Researcher: A phenylalanine side chain stands out from a strand at this site on the target, a thioesterase from Comamonas. The binder is a 75-residue minibinder.

Target: MARIQFADFDDAVFATRLVCPAPLHPGAHTDNVQLLQLASQARMQFFAQWRWRESDVAGVRVFVGDQAVQYRAEAFPHQAVEVQMAVRDIAAKGFDLVWRLVDADSGTLLTLGKIGVVCVDPHSKRPCDLPEALRQRLQQLQPLLAEA

Starting binder: GPIPRMGVDVRAVDGAPARPVVTYRRDPDDPRLVTARIEVFVERDGEWRRVRVIETYMAEEQVANAVLDLRVLPD

The predicted pose of the binder on its target:
């Protein structure tokens, strides 16, 4: 049984500045689909820092097995925002990226999210172990002393 | 009063039928806090099997603002 707790955090290890998209229809605030698109952009950039694409991370595909989002305040079209990410729960076949969306100017928290990343063998299409190169990069982002 | 519902979407990657069953309860010590228990079922060979159980915990006013999107991979 997995547990999801929407808790804020202050130990982000990756951040990217983005802009909320145009409204899906006139007068709309940024909705949950658009927020997931921002998180997807940030996730692609997260892997791109090591020149990886999600279709080929050291020989495996990464797959979003689950994602969860909680609004804390409204986001609006064209708002300058920042997506900040931290790594959680590195396991044999996957890990979590927790993220926070903030107003880029004020730092006001707008949204909390969690992405469950699963490594998938591109031939068998089944979950597989994290490649060692990926595991090492994720571990380098986590302070070992905080774990002890 | 009634507990707001969160958004839950479940899919099996291999195309098998999949559905969630979501049960909400208030925390007995703080009735403004809510647990949503999401049981995920996939149909295999004419039988529905529970393949995942997920619990979320949040303030009642945040429940309608929460969305879970789950994709079930083959073994």
């Amino acid at each position: 049984m997995a547990r999801i707790q929407f808790a804020d955090f202050d130990d982000a290890v990756f951040a990217t500045r983005l802009v909320c998209p145009a409204p899906l229809h006139p007068g709309a605030h940024t909705d949950n689909v658009q927020l997931l698109q921002l998180a997807s952009q940030a996730r692609m950039q997260f892997f791109a820092q090591w020149r990886w694409r999600e279709s080929d991370v050291a020989g495996v595909r990464v797959f979003v097995g689950d994602q969860a989002v909680q609004y804390r305040a409204e986001a609006f079209p064209h708002q300058a925002v920042e997506v900040q990410m931290a790594v959680r729960d590195i396991a044999a076949k996957g890990f979590d990226l927790v993220w926070r969306l903030v107003d880029a100017d004020s730092g006001t928290l707008l949204t909390l999210g969690k992405i469950g990343v699963v490594c998938v063998d591109p031939h068998s299409k089944r979950p597989c172990d994290l490649p060692e190169a990926l595991r090492q990069r994720l571990q380098q982002l986590q302070p070992l002393l905080a774990e002890a | 009063g009634p507990i707001p519902r969160m958004g839950v979407d479940v899919r099996a990657v291999d195309g098998a039928p999949a559905r969630p069953v979501v049960t909400y309860r208030r925390d007995p010590d703080d009735p403004r806090l809510v647990t949503a228990r999401i049981e995920v079922f996939v149909e295999r060979d004419g039988e529905w099997r529970r393949v995942r159980v997920i619990e979320t915990y949040m303030a009642e006013e945040q429940v309608a603002n929460a969305v879970l999107d789950l994709r079930v991979l083959p073994d």

How do they meet?

Modeller: Binder strand 4 pairs with the target's N-terminal strand at A2 and I4. Binder strand 5 runs along target G65 to V69, and binder V13, R71 and L73 gather around that phenylalanine, F63. All structures and outcomes here are computed predictions, plausible but untested by experiment.

Researcher: With the best binder so far as the baseline in each round, what does T56V/Y57D do?

Modeller: On strand 4, T56 only grazes target I4, and Y57 grazes target I4 and F6. The pair is predicted to improve binding greatly and becomes the baseline. V56 rests against target I4 and F6, while D57 forms a salt bridge with target R3 and hydrogen bonds to target Q5 and the I4 backbone. Both the nonpolar and the polar contacts may contribute.

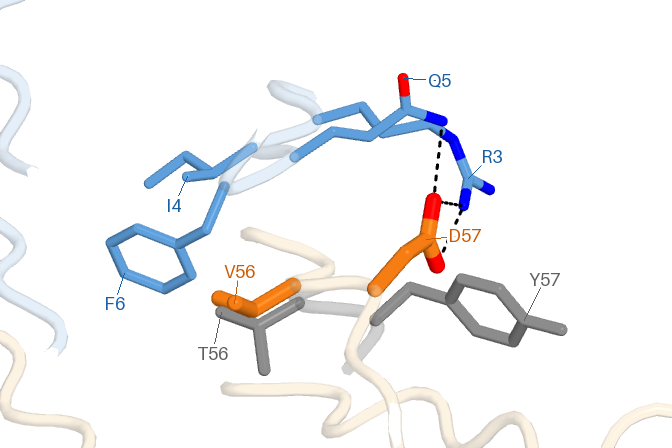
T56V/Y57D beside target R3, I4, Q5 and F6, with old side chains gray, new ones orange and target residues blue. Here and below, any dashes link polar atoms that lie close in one sampled model; the description keeps to bonds found in a majority of the models.

Researcher: What about L73I/P74S, in the binder's tail?

Modeller: L73 lies against target F63, V118 and P127, and P74 brushes that proline. Computed binding is essentially unchanged, so the baseline stays. I73 loses target F63 while S74 settles against target P127, possibly an even trade.

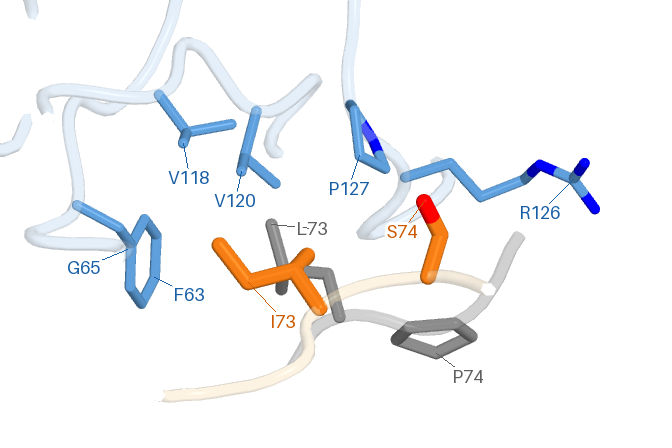
L73I/P74S near target F63, V118 and P127.

Researcher: And Q62Y/D75Q?

Modeller: Q62, in the binder's helix, contacts target Q70, and the terminal D75 has a backbone hydrogen bond to target R126. The variant ranks level with the baseline and is not kept. Y62 adds contact with target R72, but Q75 loses the hydrogen bond. The effects may be small or may cancel.

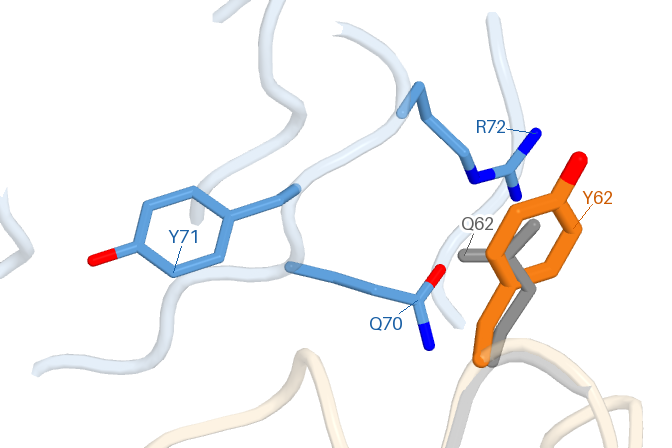
Q62Y beside target Q70, Y71 and R72.

Researcher: How does N65H/D75Q fare?

Modeller: N65, at the end of the helix, lies against target Y71 and pairs with its backbone, while D75 bonds to target R126. Computed binding goes down sharply, and the pair is dropped. The binder shifts, with H65 bonding to target N32 and V69 instead and Q75 losing steady contact. Since D75Q is tolerated in the previous round, histidine is the likelier cause.

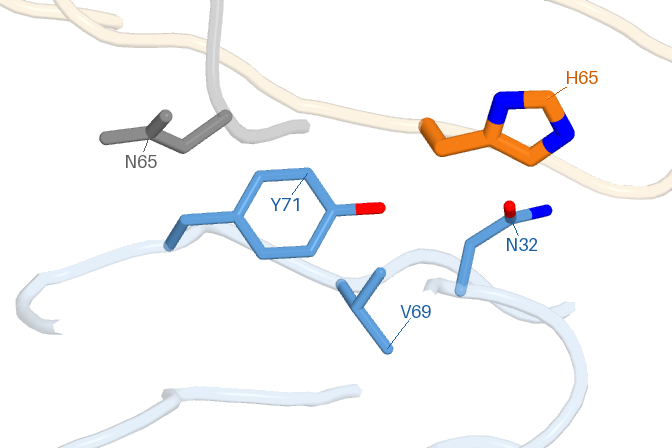
N65H near target N32, V69 and Y71, with the old binder laid onto the new pose.

Researcher: What happens with D69E/R71N, on strand 5?

Modeller: D69 pairs with the backbone of target Q67. R71 pairs with target G65 and leans on target F63. The change is computed to be favorable and joins the baseline. Those contacts persist, and N71 adds a hydrogen bond to the backbone of target V64. A short amide may suit this strand edge, though E69 could also contribute.

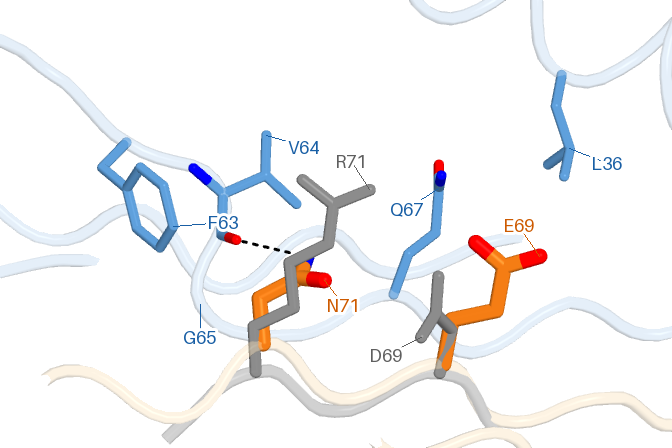
D69E/R71N with target L36, F63, V64, G65 and Q67.

Researcher: And A66R/L68S, on the same strand?

Modeller: Binder A66 sits against target F6, and binder L68 against target A68. This ranks far worse and is discarded. No reliable bound arrangement emerges, so there are no new contacts to interpret. Putting a bulky charge and a small polar group against nonpolar partners may be the trouble.

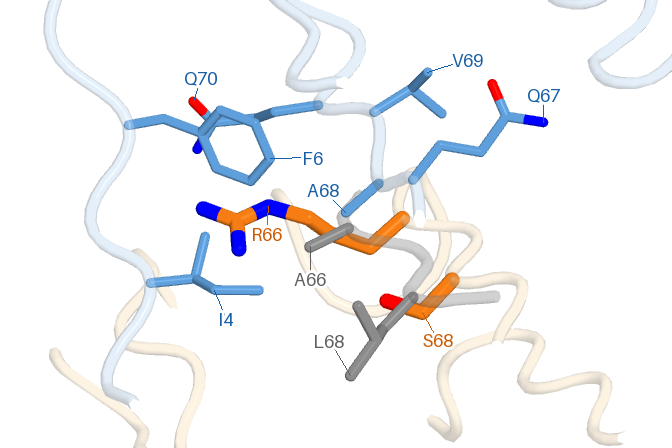
A66R/L68S with target I4, F6, A68 and Q70.

Researcher: What does Q62L/L70V do?

Modeller: Binder Q62 contacts target Q70, while binder L70 skims target G65 and D66. The pair is predicted to improve binding and is carried forward. L62 lies against target Q70 and R72, with a backbone hydrogen bond to the former, and binder N65 and A66 gain contacts nearby. V70 still only skims the target. Leucine may seat the helix better, although neither mutation is tested alone.

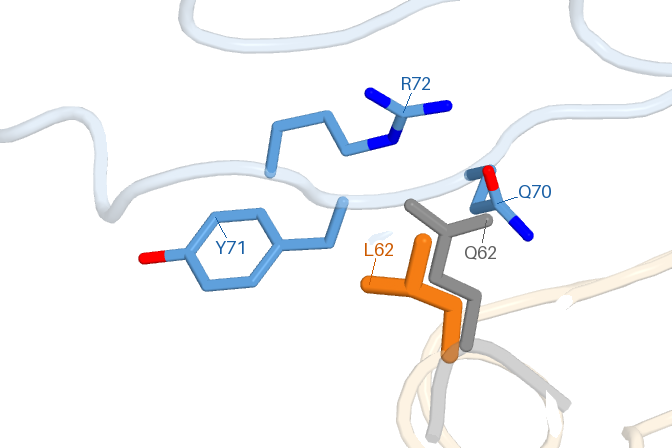
Q62L beside target Q70, Y71 and R72.

Researcher: How about R52V/A66Q?

Modeller: R52 forms a salt bridge with target D66, and binder A66 touches target F6 and Q70. Computed binding goes down, so the baseline holds. V52 has no steady contact. Q66 gains a hydrogen bond to target Q70, but binder L62 loses its own, and binder M58 leaves target F6. Either the lost charge pair or crowding by glutamine could be responsible.

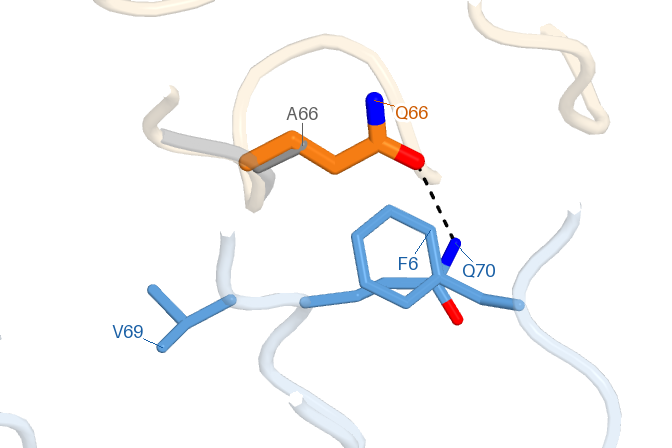
A66Q near target F6, V69 and Q70.

Researcher: And R52K/D75G?

Modeller: R52 has that bridge to target D66, and D75 its bond to target R126. The result is computed to be neutral, and neither mutation is kept. Both interactions disappear, leaving only glancing contacts, which suggests that neither is essential.

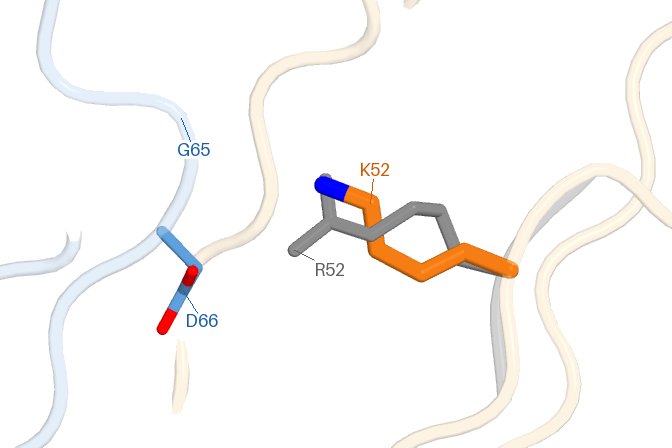
R52K beside target G65 and D66.

Researcher: What comes of E55A/A66R?

Modeller: E55 pairs with the backbone of target A2 and I4, touches target M1 and forms a salt bridge with target R3. Binder A66 meets target F6 and Q70. The pair is predicted to impair binding severely and is rejected. A55 keeps the backbone pairing without the bridge. R66 bonds to target Q70, but binder V56 and M58 both lose target F6, so arginine may be disrupting that nonpolar cluster.

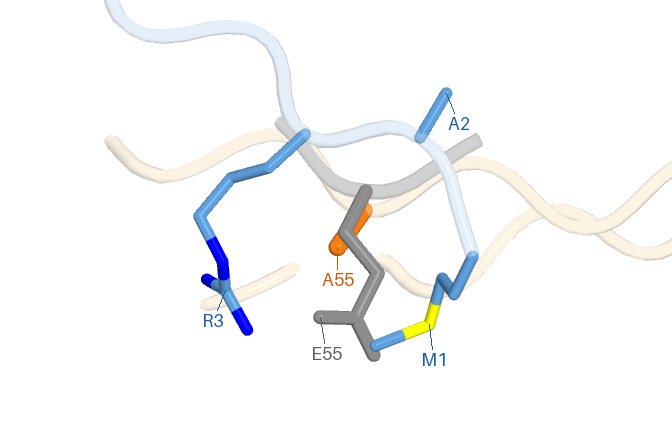
E55A beside target M1, A2 and R3.

Researcher: What about V13K/E55M?

Modeller: V13 reaches target F63 from a loop, and E55 bridges to target R3. Computed binding hardly moves, and the baseline stays. K13 only brushes the phenylalanine, while M55 keeps the packing and backbone bonds without the charge. That bridge seems dispensable, which casts more suspicion on A66R in the previous round.

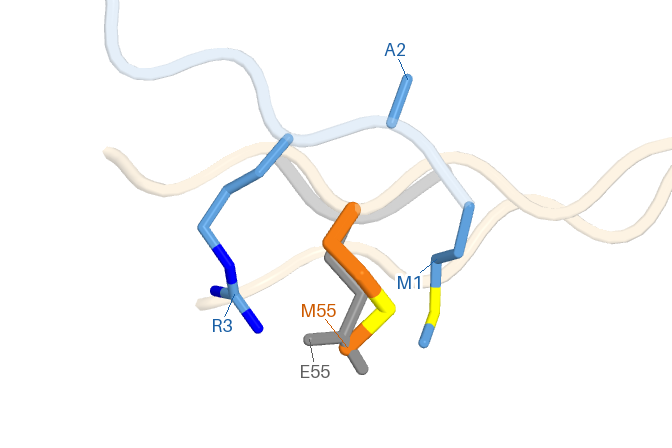
E55M beside target M1, A2 and R3.

Researcher: How does L62E/L68V compare?

Modeller: L62 rests on target Q70 and R72, and L68 lightly touches target I4 and D66 to A68. It ranks worse and is set aside. E62 gains a salt bridge with target R72 but loses the backbone bond to target Q70, and binder N65 loses a bond to target Y71. The charge pair apparently cannot replace the fit of leucine.

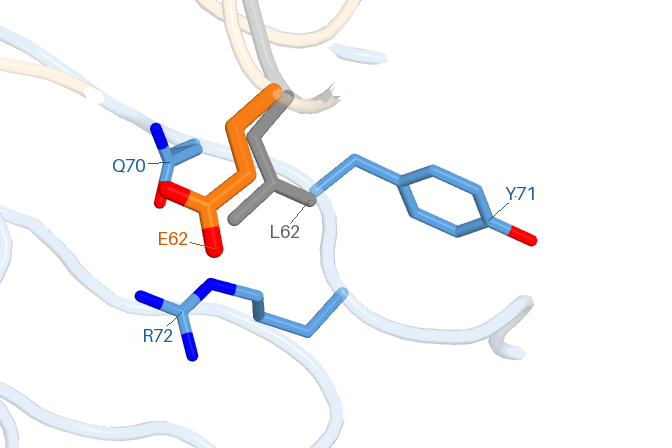
L62E beside target Q70, Y71 and R72.

Researcher: And D57M/L62T?

Modeller: D57 engages target R3, I4 and Q5, while L62 spans target Q70 and R72. The combination is computed to be unfavorable and is not adopted. M57 loses the bridge to target R3 and the hydrogen bond to target Q5. T62 bonds to target Q70 but no longer reaches R72. Losses at either position could matter.

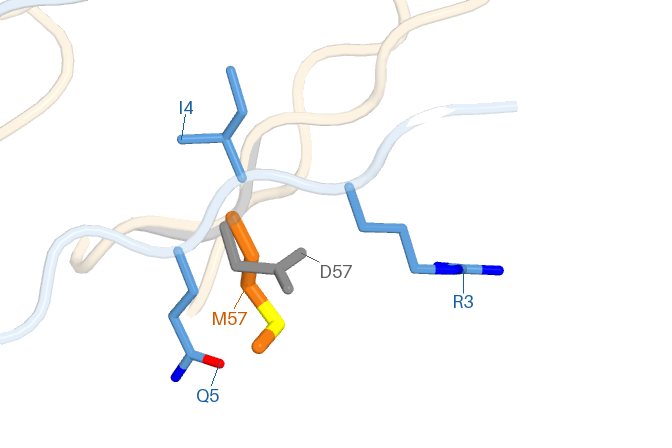
D57M beside target R3, I4 and Q5.

Researcher: What does N65H/A66L do?

Modeller: N65 holds target Y71, and binder A66 lies against target F6 and Q70. Predicted binding goes down steeply, leaving the baseline in place. H65 keeps its contacts this time, but L66 loses target Q70, binder M58 loses target F6, and binder D57 and L62 each give up hydrogen bonding. The larger side chains may displace their neighbors.

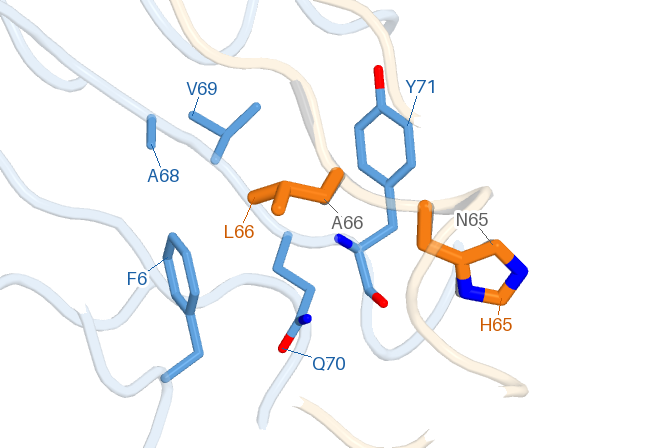
N65H/A66L with target F6, Q70 and Y71.

Researcher: What about D57E/E69Q?

Modeller: D57 bonds to target R3, I4 and Q5. E69 now touches target L36 as well as pairing with target Q67. The variant ranks about the same and is not kept. E57 loses target R3 but retains the hydrogen bonds, while Q69 trades target L36 for another bond to target Q67. Similar polar side chains appear acceptable here.

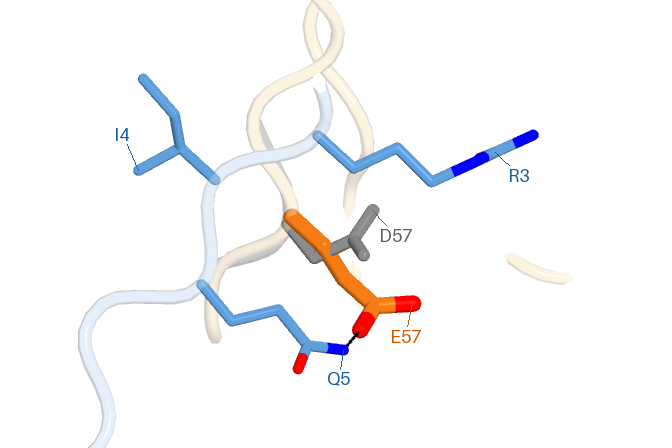
D57E beside target R3, I4 and Q5.

Researcher: And V21R/L68V?

Modeller: V21, on strand 2, has no steady target contact, and L68 only skims the area around target A68. No real change in binding is predicted, so the baseline stands. R21 also stays clear of the target, and V68 rests on target A68, probably an adequate nonpolar substitute.

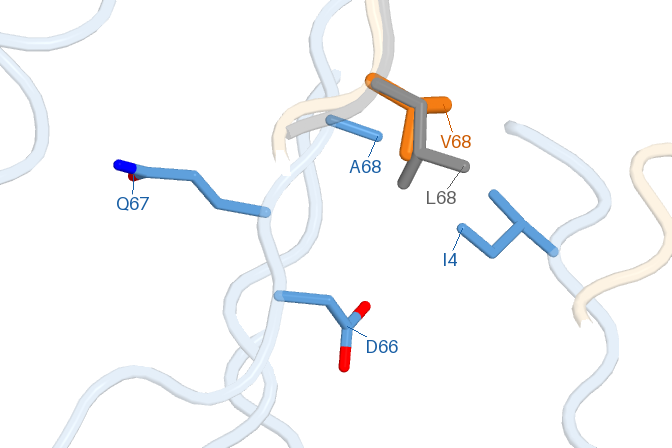
L68V near target I4, D66, Q67 and A68.

Researcher: How does L62E/L73F fare?

Modeller: L62 contacts target Q70 and R72, and L73 contacts target F63, V120 and P127. These mutations are predicted to impair binding and are dropped. F73 keeps the same partners, though binder V13 loses target F63. E62 again bridges to target R72 while bonds to target Q70 and Y71 disappear, so the glutamate is the likelier liability.

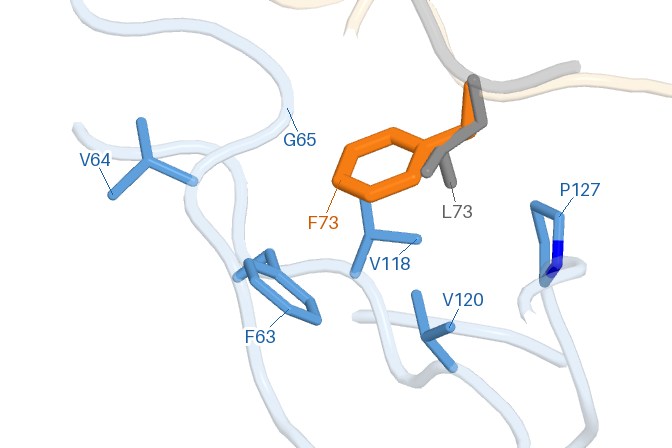
L73F among target F63, V118, V120 and P127.

Researcher: What happens with I54W/M58I?

Modeller: On strand 4, I54 touches target I4 and M58 touches target F6. The variant ranks worse, and the baseline is retained. I58 keeps its partner, and W54 spreads across target A2, I4 and D66. However, binder R52 loses its salt bridge, and binder L62 and A66 loosen from target Q70. The large ring may disturb the overall fit.

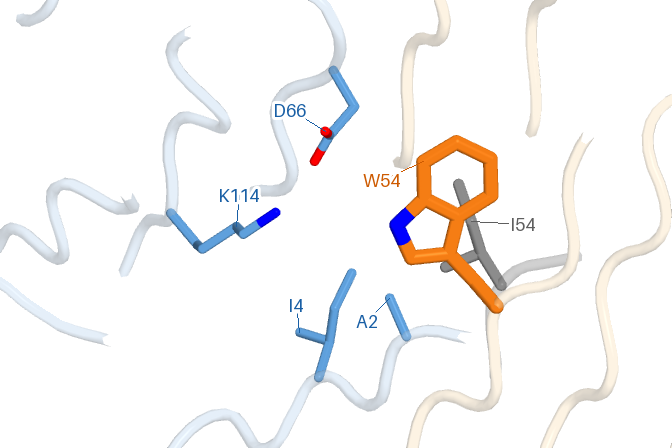
I54W near target A2, I4, D66 and K114.

Researcher: And L68V/P74S?

Modeller: L68 has only glancing contacts around target A68, and P74 has no steady partner. Computed binding stays level, and neither mutation is adopted. The replacements are similarly peripheral, which probably explains the result. The bridge from binder R52 to target D66 is again lost without evident cost.

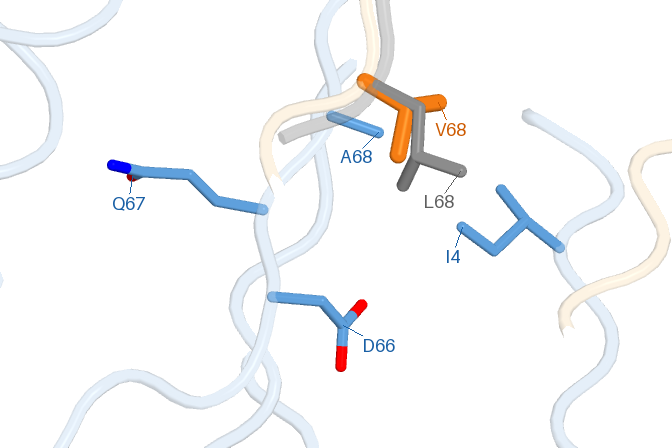
L68V beside target I4, D66, Q67 and A68.

Researcher: Which design ranks best overall?

Modeller: The one carrying T56V/Y57D/Q62L/D69E/L70V/R71N. It ranks far better than the start, and its interface is predicted with confidence.

Final binder: GPIPRMGVDVRAVDGAPARPVVTYRRDPDDPRLVTARIEVFVERDGEWRRVRVIEVDMAEELVANAVLEVNVLPD

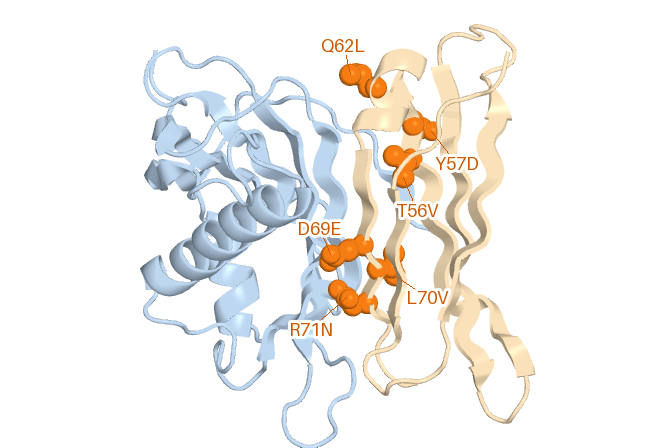
The whole final complex, with the target pale blue, the binder pale orange and side chains that differ from the start as orange spheres.

Researcher: What does this target want from a binder?

Modeller: The predictions favor backbone pairing along two target stretches, A2 to I4 and G65 to Y71, supported by modestly sized side chains. Because the mutations come in pairs, individual preferences are inferences.

Around target I4 and F6, the favored binder residues are nonpolar: I54, V56, M58 and a small A66. Binder position 57 suits an acidic group that can bond to target Q5, and position 62 suits leucine against target Q70 and R72. Asparagines at binder 65 and 71 bond to the target backbone, glutamate serves at 69, and an aliphatic residue at 73 covers the patch by target P127.

The predictions tolerate some variation at binder 52, 55, 74 and 75, and valine at 68. They argue against enlarging binder A66, and against histidine at 65, glutamate at 62 and possibly tryptophan at 54. Above all, they favor preserving the fit around target F6, Q70 and Y71 over adding a salt bridge or a bigger side chain.